Nanobody variants against a Methylosinus RelE/ParE family toxin

The target is a type II toxin-antitoxin system RelE/ParE family toxin from Methylosinus, possibly one domain of it.

Target sequence: MRKLVYRLAANRDLKDIADFIGETSGDLDAGLAVADRFRAQCAKLAASPILLGRPREELSPGLRGYLFRDYIIFFRCTDERLEIVNILHSRRDLAATLDSSDGSP

Starting nanobody, numbered sequentially along the chain: EVQLVESGGGLVQPGGSLRLSCVGSGRISSYGIMGWYRQAPGQEPEFLARIIINIGTEYADSVKGRFTISRDLAKSTVYLQMDYLKPEDTAVYYCNAAKAAVPISAWGQGTQVTVSS

A model of the two together, with the target as the first chain:
């Protein structure tokens, strides 16, 4: 089981998601619940004996991306730790954003 | 809020170089994506390059190898080094800052680049 670590940028991404959903839905608890679901998914990635996600070497060495709820959870890992680097909305992912609004992975 | 101010545009001969600067102010550190776009008259905006903090840089194929994006975090500034400029690079160049996880972004006012003899 890998130790889960969040980069500062990833924590900011989670706060932004919670704030945005809370504001646009008018329901702060909904935003917080979504952020908690992301944290639970990141914990599952770190606990998994199988290395999940897709390699994203084209972006930077060792980077992996995991699709979750229309977001890409970007992370790096060793045998001992899994580091959450950023959480991007899938429309921000250039490998998917060459007009990826058509639903291409 | 965040504000972006571009500078460094101008007239340059074909084969020349320019370095554009984009200075961010306000809460720029909460914006994980900084990038450059350009637009020529009558054309759609074209993505050129961006930095995603902690992830890396990405370039449009049309400028890869000629343009280089870089960032000075201490100065809250992003640069676009443009080498071997061609007349088709003539456009207004815009800086963009975007949040990674939500549809929130900011644009600069643009700076004109003209490549002509």
């Amino acid at each position: 089981m890998r130790k889960l670590v969040y980069r500062l940028a990833a924590n900011r991404d989670l706060k932004d998601i919670a704030d945005f959903i809370g504001e646009t839905s008018g329901d702060l608890d909904a935003g917080l619940a979504v952020a908690d679901r992301f944290r639970a998914q990141c914990a599952k990635l770190a606990a998994s004996p199988i290395l999940l996600g897709r390699p994203r070497e084209e972006l930077s060495p060792g980077l992996r991306g995991y699709l979750f709820r229309d977001y890409i959870i970007f992370f790096r890992c060793t045998d001992e730790r899994l580091e959450i680097v950023n959480i991007l909305h899938s429309r921000r992912d250039l490998a998917a954003t060459l007009d990826s609004s058509d639903g291409s992975p | 809020e965040v504000q972006l101010v571009e500078s460094g545009g101008g007239l340059v001969q074909p084969g020349g170089s320019l370095r554009l600067s984009c200075v961010g102010s306000g809460r720029i550190s909460s914006y994980g994506i900084m990038g450059w776009y350009r637009q020529a008259p009558g054309q759609e905006p074209e993505f050129l390059a961006r930095i995603i903090i902690n992830i890396g840089t990405e370039y449009a194929d049309s400028v890869k190898g000629r343009f280089t994006i870089s960032r000075d975090l201490a100065k809250s500034t992003v640069y676009l080094q443009m080498d071997y400029l061609k007349p088709e690079d003539t456009a207004v160049y815009y800086c963009n800052a975007a949040k990674a996880a939500v549809p929130i972004s900011a644009w600069g006012q643009g700076t004109q680049v003209t490549v002509s003899s």

All structures and outcomes here are computed predictions, and none has been tested experimentally.

Variant 1. Compared with the starting design, the binder carrying S29R and I53V shows essentially no change in predicted affinity. In CDR1, Ser29 makes a backbone hydrogen bond to the target's Arg12, which Arg29 only grazes. In CDR2, Ile53 and Val53 both lie at the fringe of the target's Asn86. Neither side chain seems to contribute much, and the starting design remains the running best.

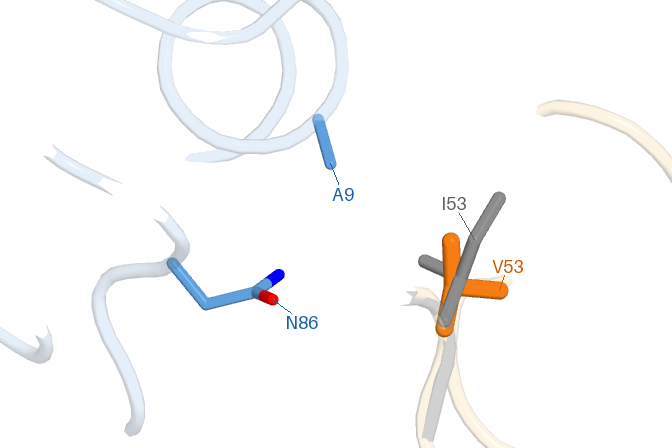
I53V near target Ala9 and Asn86, with the old side chain gray, the new one orange and target residues blue. The close-ups each come from a single predicted structure, whose polar contacts are dashed; the text counts only contacts that most of the models share.

Variant 2. When K99D and A101N are applied in CDR3, binding is expected to weaken sharply. Lys99 forms a salt bridge with the target's Asp16, and Ala101 rests against target Asp13 and Ile17. The variant has no reliable docked structure. Plausibly, Asp99 is repelled by this acidic helix face, and the larger, polar Asn101 fits poorly.

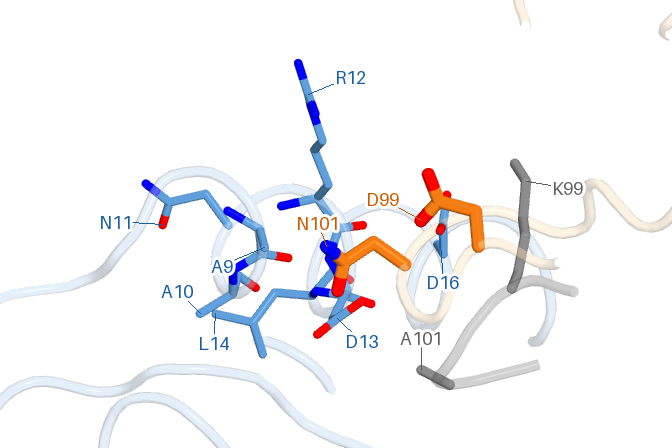
K99D and A101N laid onto the earlier design's pose, beside target Asp13 and Asp16.

Variant 3. Consider I55T with E58P, both in CDR2. Relative to the running best, predicted affinity is lowered. Ile55 nestles among the target's Leu59, Leu63, Phe74 and Asn86. Thr55 hydrogen-bonds to Asn86 but loses both leucines, while Pro58 gives up Glu58's contact with target Leu94. The new bond probably cannot repay the lost hydrophobic packing.

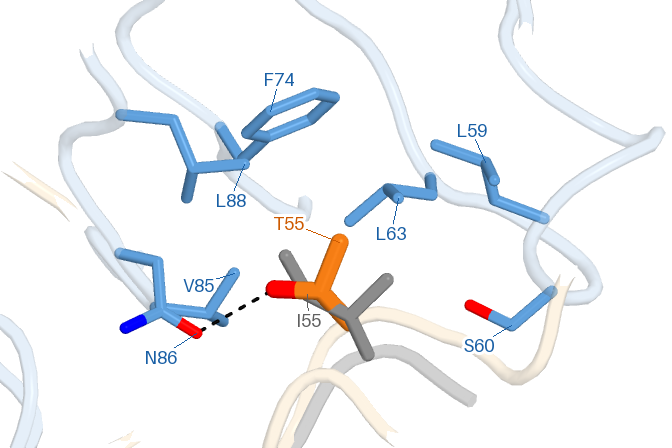
I55T among target Leu59, Leu63, Phe74 and Asn86.

Variant 4. R50W and I104Y on the binder: predicted binding is down against the running best. In CDR2, Arg50 hydrogen-bonds to the backbone of the target's Arg92, whereas Trp50 only packs against Arg92 and Leu94. In CDR3, Tyr104 adds contacts with target Phe20, Glu23 and Arg92. The lost bond at position 50 may outweigh these gains, though the two effects are not separated.

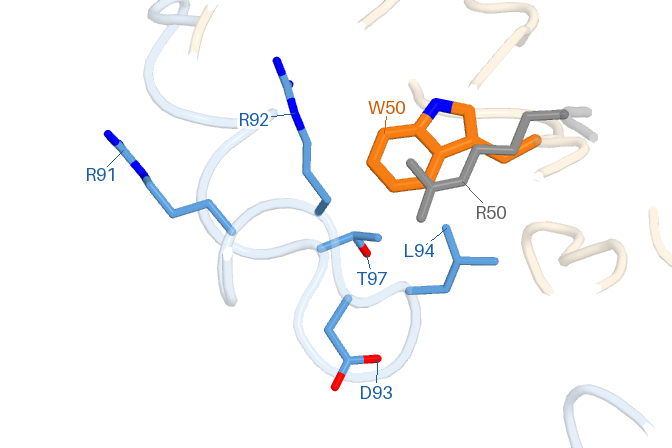
R50W beside target Arg92 and Leu94.

Variant 5. The K99P and A100L variant is predicted to bind far less strongly. Pro99 cannot form Lys99's salt bridge with the target's Asp16. Leu100 keeps Ala100's backbone pairing with target His89 and its contact with Leu88, and also reaches Asn86. Elsewhere, binder Ile33 loses its packing on target Arg92. Lost charge, a stiffer loop and crowding could all contribute.

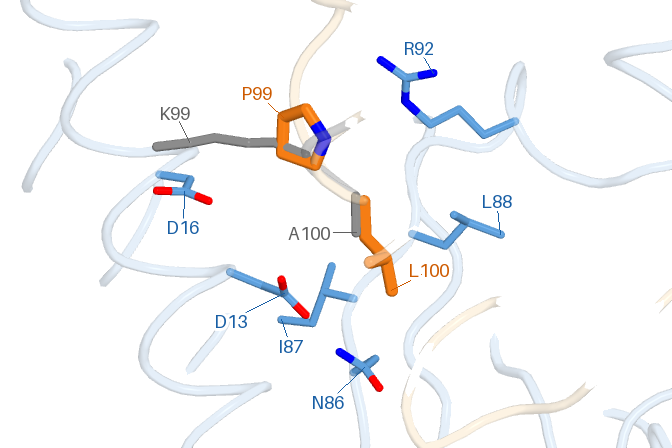
K99P and A100L near target Asp16, Asn86 and Leu88.

Variant 6. On the predictions, V102W is a large loss for binding. Val102, in CDR3, sits against the target's Asp16 and Phe20, and its backbone hydrogen-bonds to target Arg92. With tryptophan, no dependable binding pose emerges. As this is a single mutation, the simplest reading is that the indole ring is too big for the site.

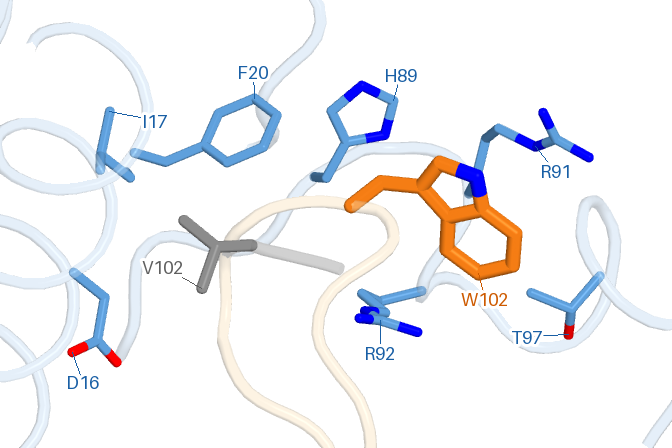
V102W among target Asp16, Phe20 and Arg92.

Variant 7. In comparison to the running best, the binder carrying R50Y and E58Y shows a gain in predicted affinity. Arg50 bonds to the target's backbone only at Arg92, but Tyr50 does so at Arg92, Leu94 and Ala95, still packing on Leu94. Tyr58 exchanges Glu58's contacts with target Leu59 and Leu94 for Ala95, Leu98 and a hydrogen bond to Asp99. Framework Phe47 also reaches Leu98. Tyrosine seems to suit this helix, offering a ring for nonpolar side chains and a hydroxyl for polar groups. Both mutations are carried forward.

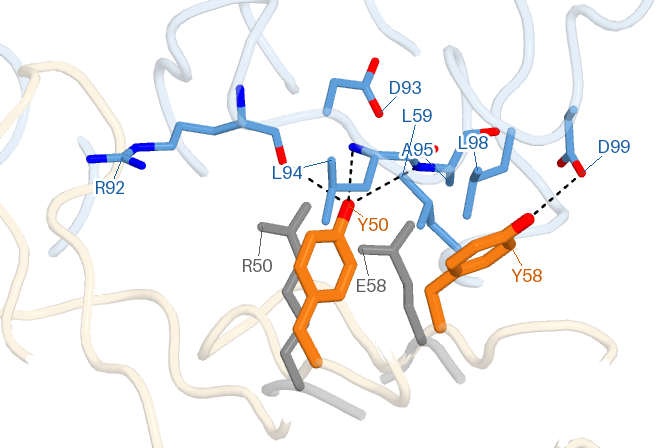
R50Y and E58Y along target Arg92, Leu94, Ala95, Leu98 and Asp99.

Variant 8. When S29W and A100F are applied, binding is expected to weaken greatly. Ser29 only brushes the target's Arg12 in the running best, whereas Ala100 lies against target Leu88 and pairs with the His89 backbone. The variant cannot be placed with confidence. Crowding by Phe100 is the likelier cause, since position 29 tolerates arginine, but Trp29 may share the blame.

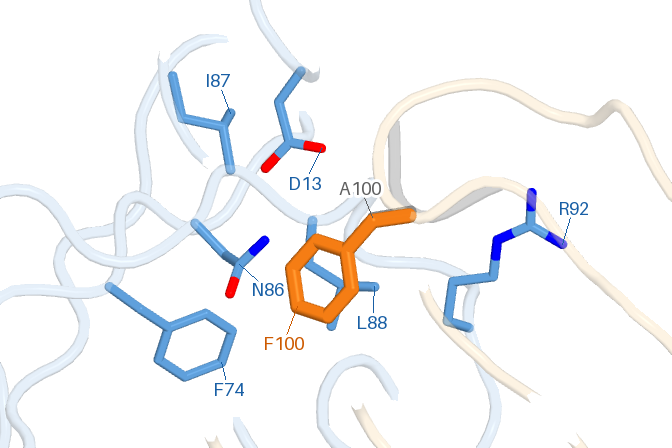
A100F near target Asn86, Ile87 and Leu88.

Variant 9. Consider Y58N with A100V. Relative to the running best, modelled affinity is greatly lowered. Asn58 retains the target's Ala95 but loses Tyr58's contacts with Leu98 and Asp99. Val100 keeps the backbone pairing and additionally presses on target Asp13 and Asn86. Extra contact here may mean crowding, although the loss of the tyrosine could also explain the drop.

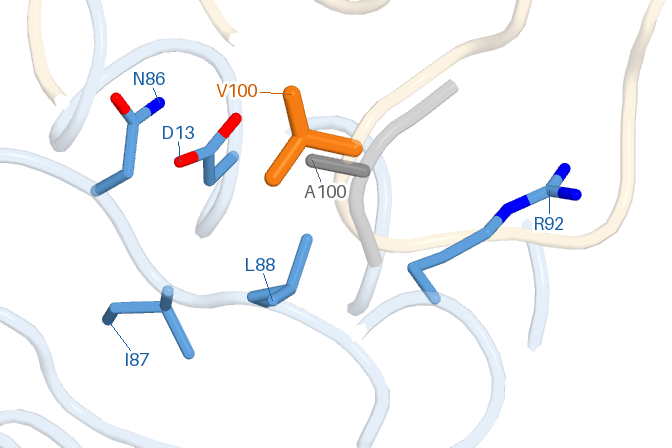
A100V between target Asp13, Asn86 and Leu88.

Variant 10. M34R and S105D on the binder: predicted binding is up against the running best. Position 34, in CDR1, makes no lasting target contact as either residue. In CDR3, Ser105 hardly reaches the target's Arg92, but Asp105 forms a salt bridge with it. Binder Ile33 also gains target Leu88, while binder Asn54 loses its hold on target Arg7. The new charge pair is the most direct explanation, though an indirect effect of Arg34 is possible. Both mutations are kept.

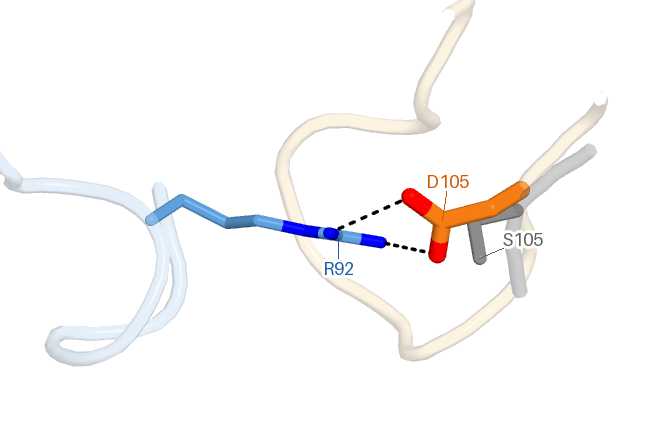
S105D beside target Arg92.

Variant 11. The Y50R and Y58E variant is predicted to bind less strongly. With these starting residues restored, position 50 loses its bonds to the target's backbone at Leu94 and Ala95, and position 58 retreats from Ala95 and Leu98 to Leu59 and Leu94. Binder Asn54 recovers target Arg7, apparently without making up the difference. The reversal supports the tyrosines as a pair without ranking them.

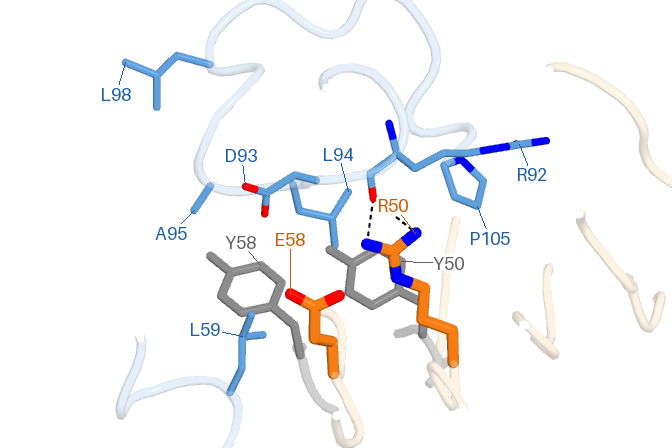
Y50R and Y58E near target Leu59, Arg92, Leu94, Ala95 and Leu98.

Variant 12. As modelled, V102Y is a large loss for binding. Tyr102 leaves valine's seat on the target's Asp16 and Phe20 for His89, Arg91 and Arg92, losing its backbone bond to Arg92. Neighbouring binder Ala101 comes away from target Asp13 and Ile17. Together with the tryptophan result, this suggests that a large ring here displaces CDR3.

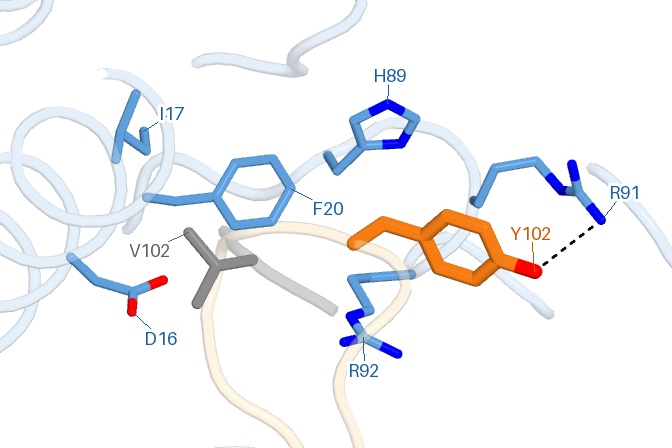
V102Y among target Asp16, Phe20, His89, Arg91 and Arg92.

Variant 13. In comparison to the running best, the binder carrying S29V shows about the same predicted affinity. Ser29's backbone hydrogen bond to the target's Arg12 gives way to a glancing contact. That bond comes and goes even with serine present, so it is probably worth little. Ser29 stays.

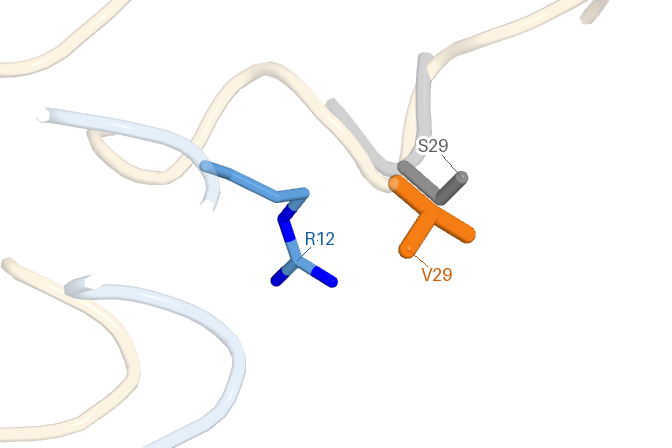
S29V beside target Arg12.

Variant 14. When N54D is applied in CDR2, binding is expected to strengthen. Asn54 only skims the target in the running best. Asp54 forms a salt bridge and a backbone hydrogen bond with target Arg7, and packs against Arg7 and Ala9. Binder Ile33 and Tyr50 lose contacts with target Leu88 and Ala95, respectively. Asparagine and aspartate are almost the same shape, so the added negative charge likely explains the gain. This becomes the running best.

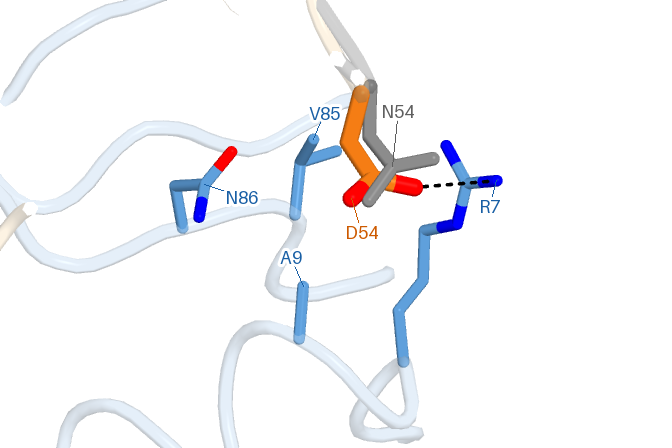
N54D beside target Arg7 and Ala9.

Variant 15. Consider Y50F with D105F. Relative to the running best, predicted affinity is greatly lowered. Phe50 still packs on the target's Leu94 but lacks the hydroxyl that bonds to the Arg92 and Leu94 backbone. Phe105 makes no sustained contact, ending the salt bridge with Arg92. The backbones of binder Val102 and Ile104 also release Arg92, suggesting that the polar network around it unravels.

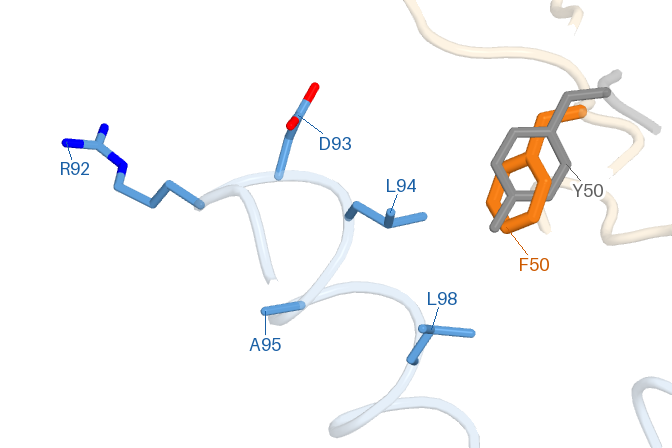
Y50F beside target Arg92, Leu94 and Ala95.

Variant 16. Y50V and G56K on the binder: predicted binding is far down against the running best. Val50 touches the target's Leu94 but loses tyrosine's hydrogen bonds. Lys56 packs on target Leu59, which Gly56 scarcely meets, yet binder Asp54 and Ile55 lose their backbone bonds to target Arg7 and Ser60. Replacing glycine may distort CDR2, adding to the cost of the missing hydroxyl.

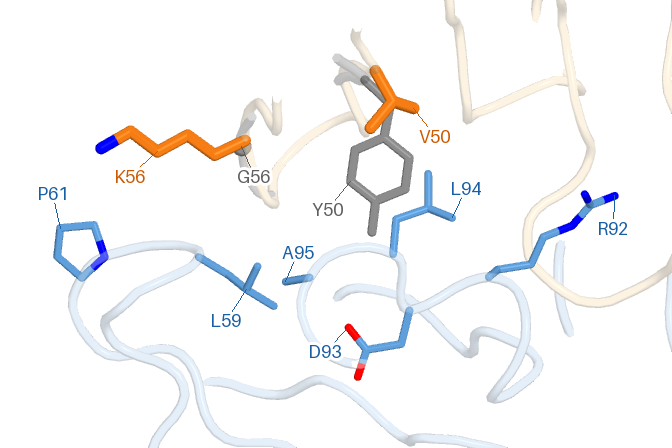
Y50V and G56K near target Leu59, Arg92 and Leu94.

Variant 17. The I33V and A101W variant is predicted to bind much less strongly. In the running best, Ile33 of CDR1 leans on the target's Arg92, and Ala101 fits against target Asp13 and Ile17. No convincing complex is obtained for the variant. Putting tryptophan into a space filled by a methyl group seems more disruptive than trimming isoleucine, but neither is tested alone.

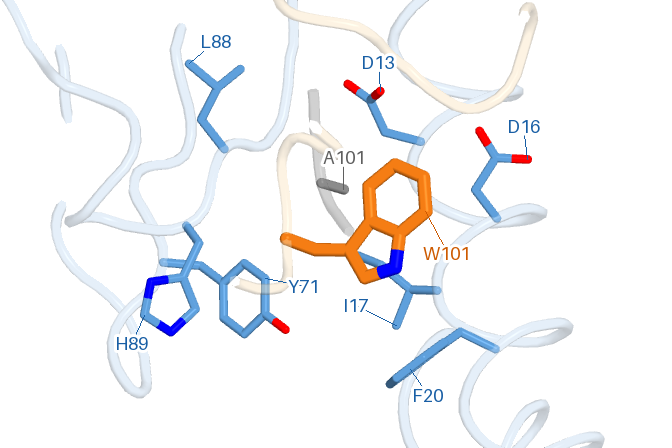
A101W against target Asp13, Ile17 and Phe20.

Variant 18. By prediction, I33V with D54L is a loss for binding. Val33 no longer packs on the target's Arg92, and uncharged Leu54 loses the salt bridge and backbone bond to target Arg7. Binder Tyr50 also trades its bond to the Arg92 backbone for one to Ala95. The result fits a preference for an acid at position 54. Val33 still allows docking here, which points to Trp101 as the main problem in the previous variant.

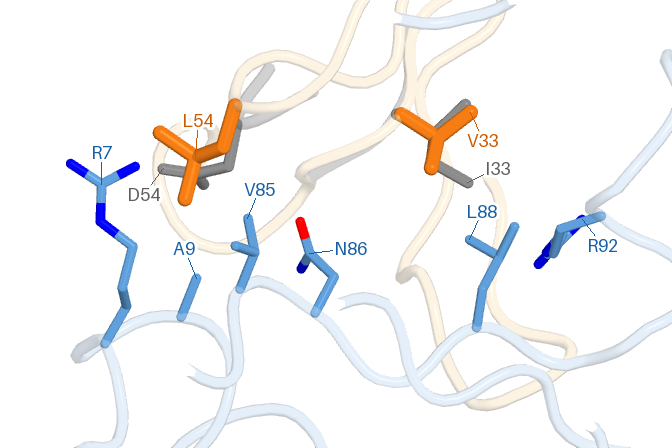
I33V and D54L near target Arg7, Ala9, Leu88 and Arg92.

The best design overall is variant 14, carrying M34R, R50Y, N54D, E58Y and S105D. It is predicted to bind far better than the starting nanobody, with a confidently modelled interface.

Final sequence: EVQLVESGGGLVQPGGSLRLSCVGSGRISSYGIRGWYRQAPGQEPEFLAYIIIDIGTYYADSVKGRFTISRDLAKSTVYLQMDYLKPEDTAVYYCNAAKAAVPIDAWGQGTQVTVSS

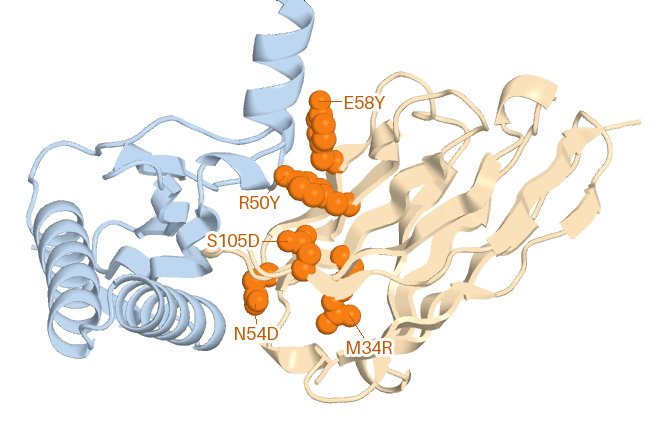
The final complex, with the target pale blue, the binder pale orange and side chains that differ from the start as orange spheres.

The predictions favor a binder that complements the target's charges: Asp54 for target Arg7, Lys99 for target Asp16, and Asp105 for target Arg92. That last arginine is a hub, also met by binder Ile33, Tyr50 and the CDR3 backbone. Along the target's Leu94 to Asp99 helix, they favor tyrosines at binder positions 50 and 58, supported by Phe47. Binder position 55 appears to need a hydrophobic side chain such as isoleucine for the patch formed by target Leu59, Leu63 and Phe74.

In CDR3, the predictions favor compact residues: Ala100 pairing with the target's His89 backbone, Ala101 against target Asp13 and Ile17, and Val102 and Pro103 against target Phe20. The clearest thing to avoid is a large aromatic at position 102. Enlarging Ala100 or Ala101, replacing Lys99 or Gly56, and removing Tyr50's hydroxyl also look unfavorable, although each is seen only alongside another mutation. Peripheral positions 29 and 53 tolerate some substitutions but show no predicted gain.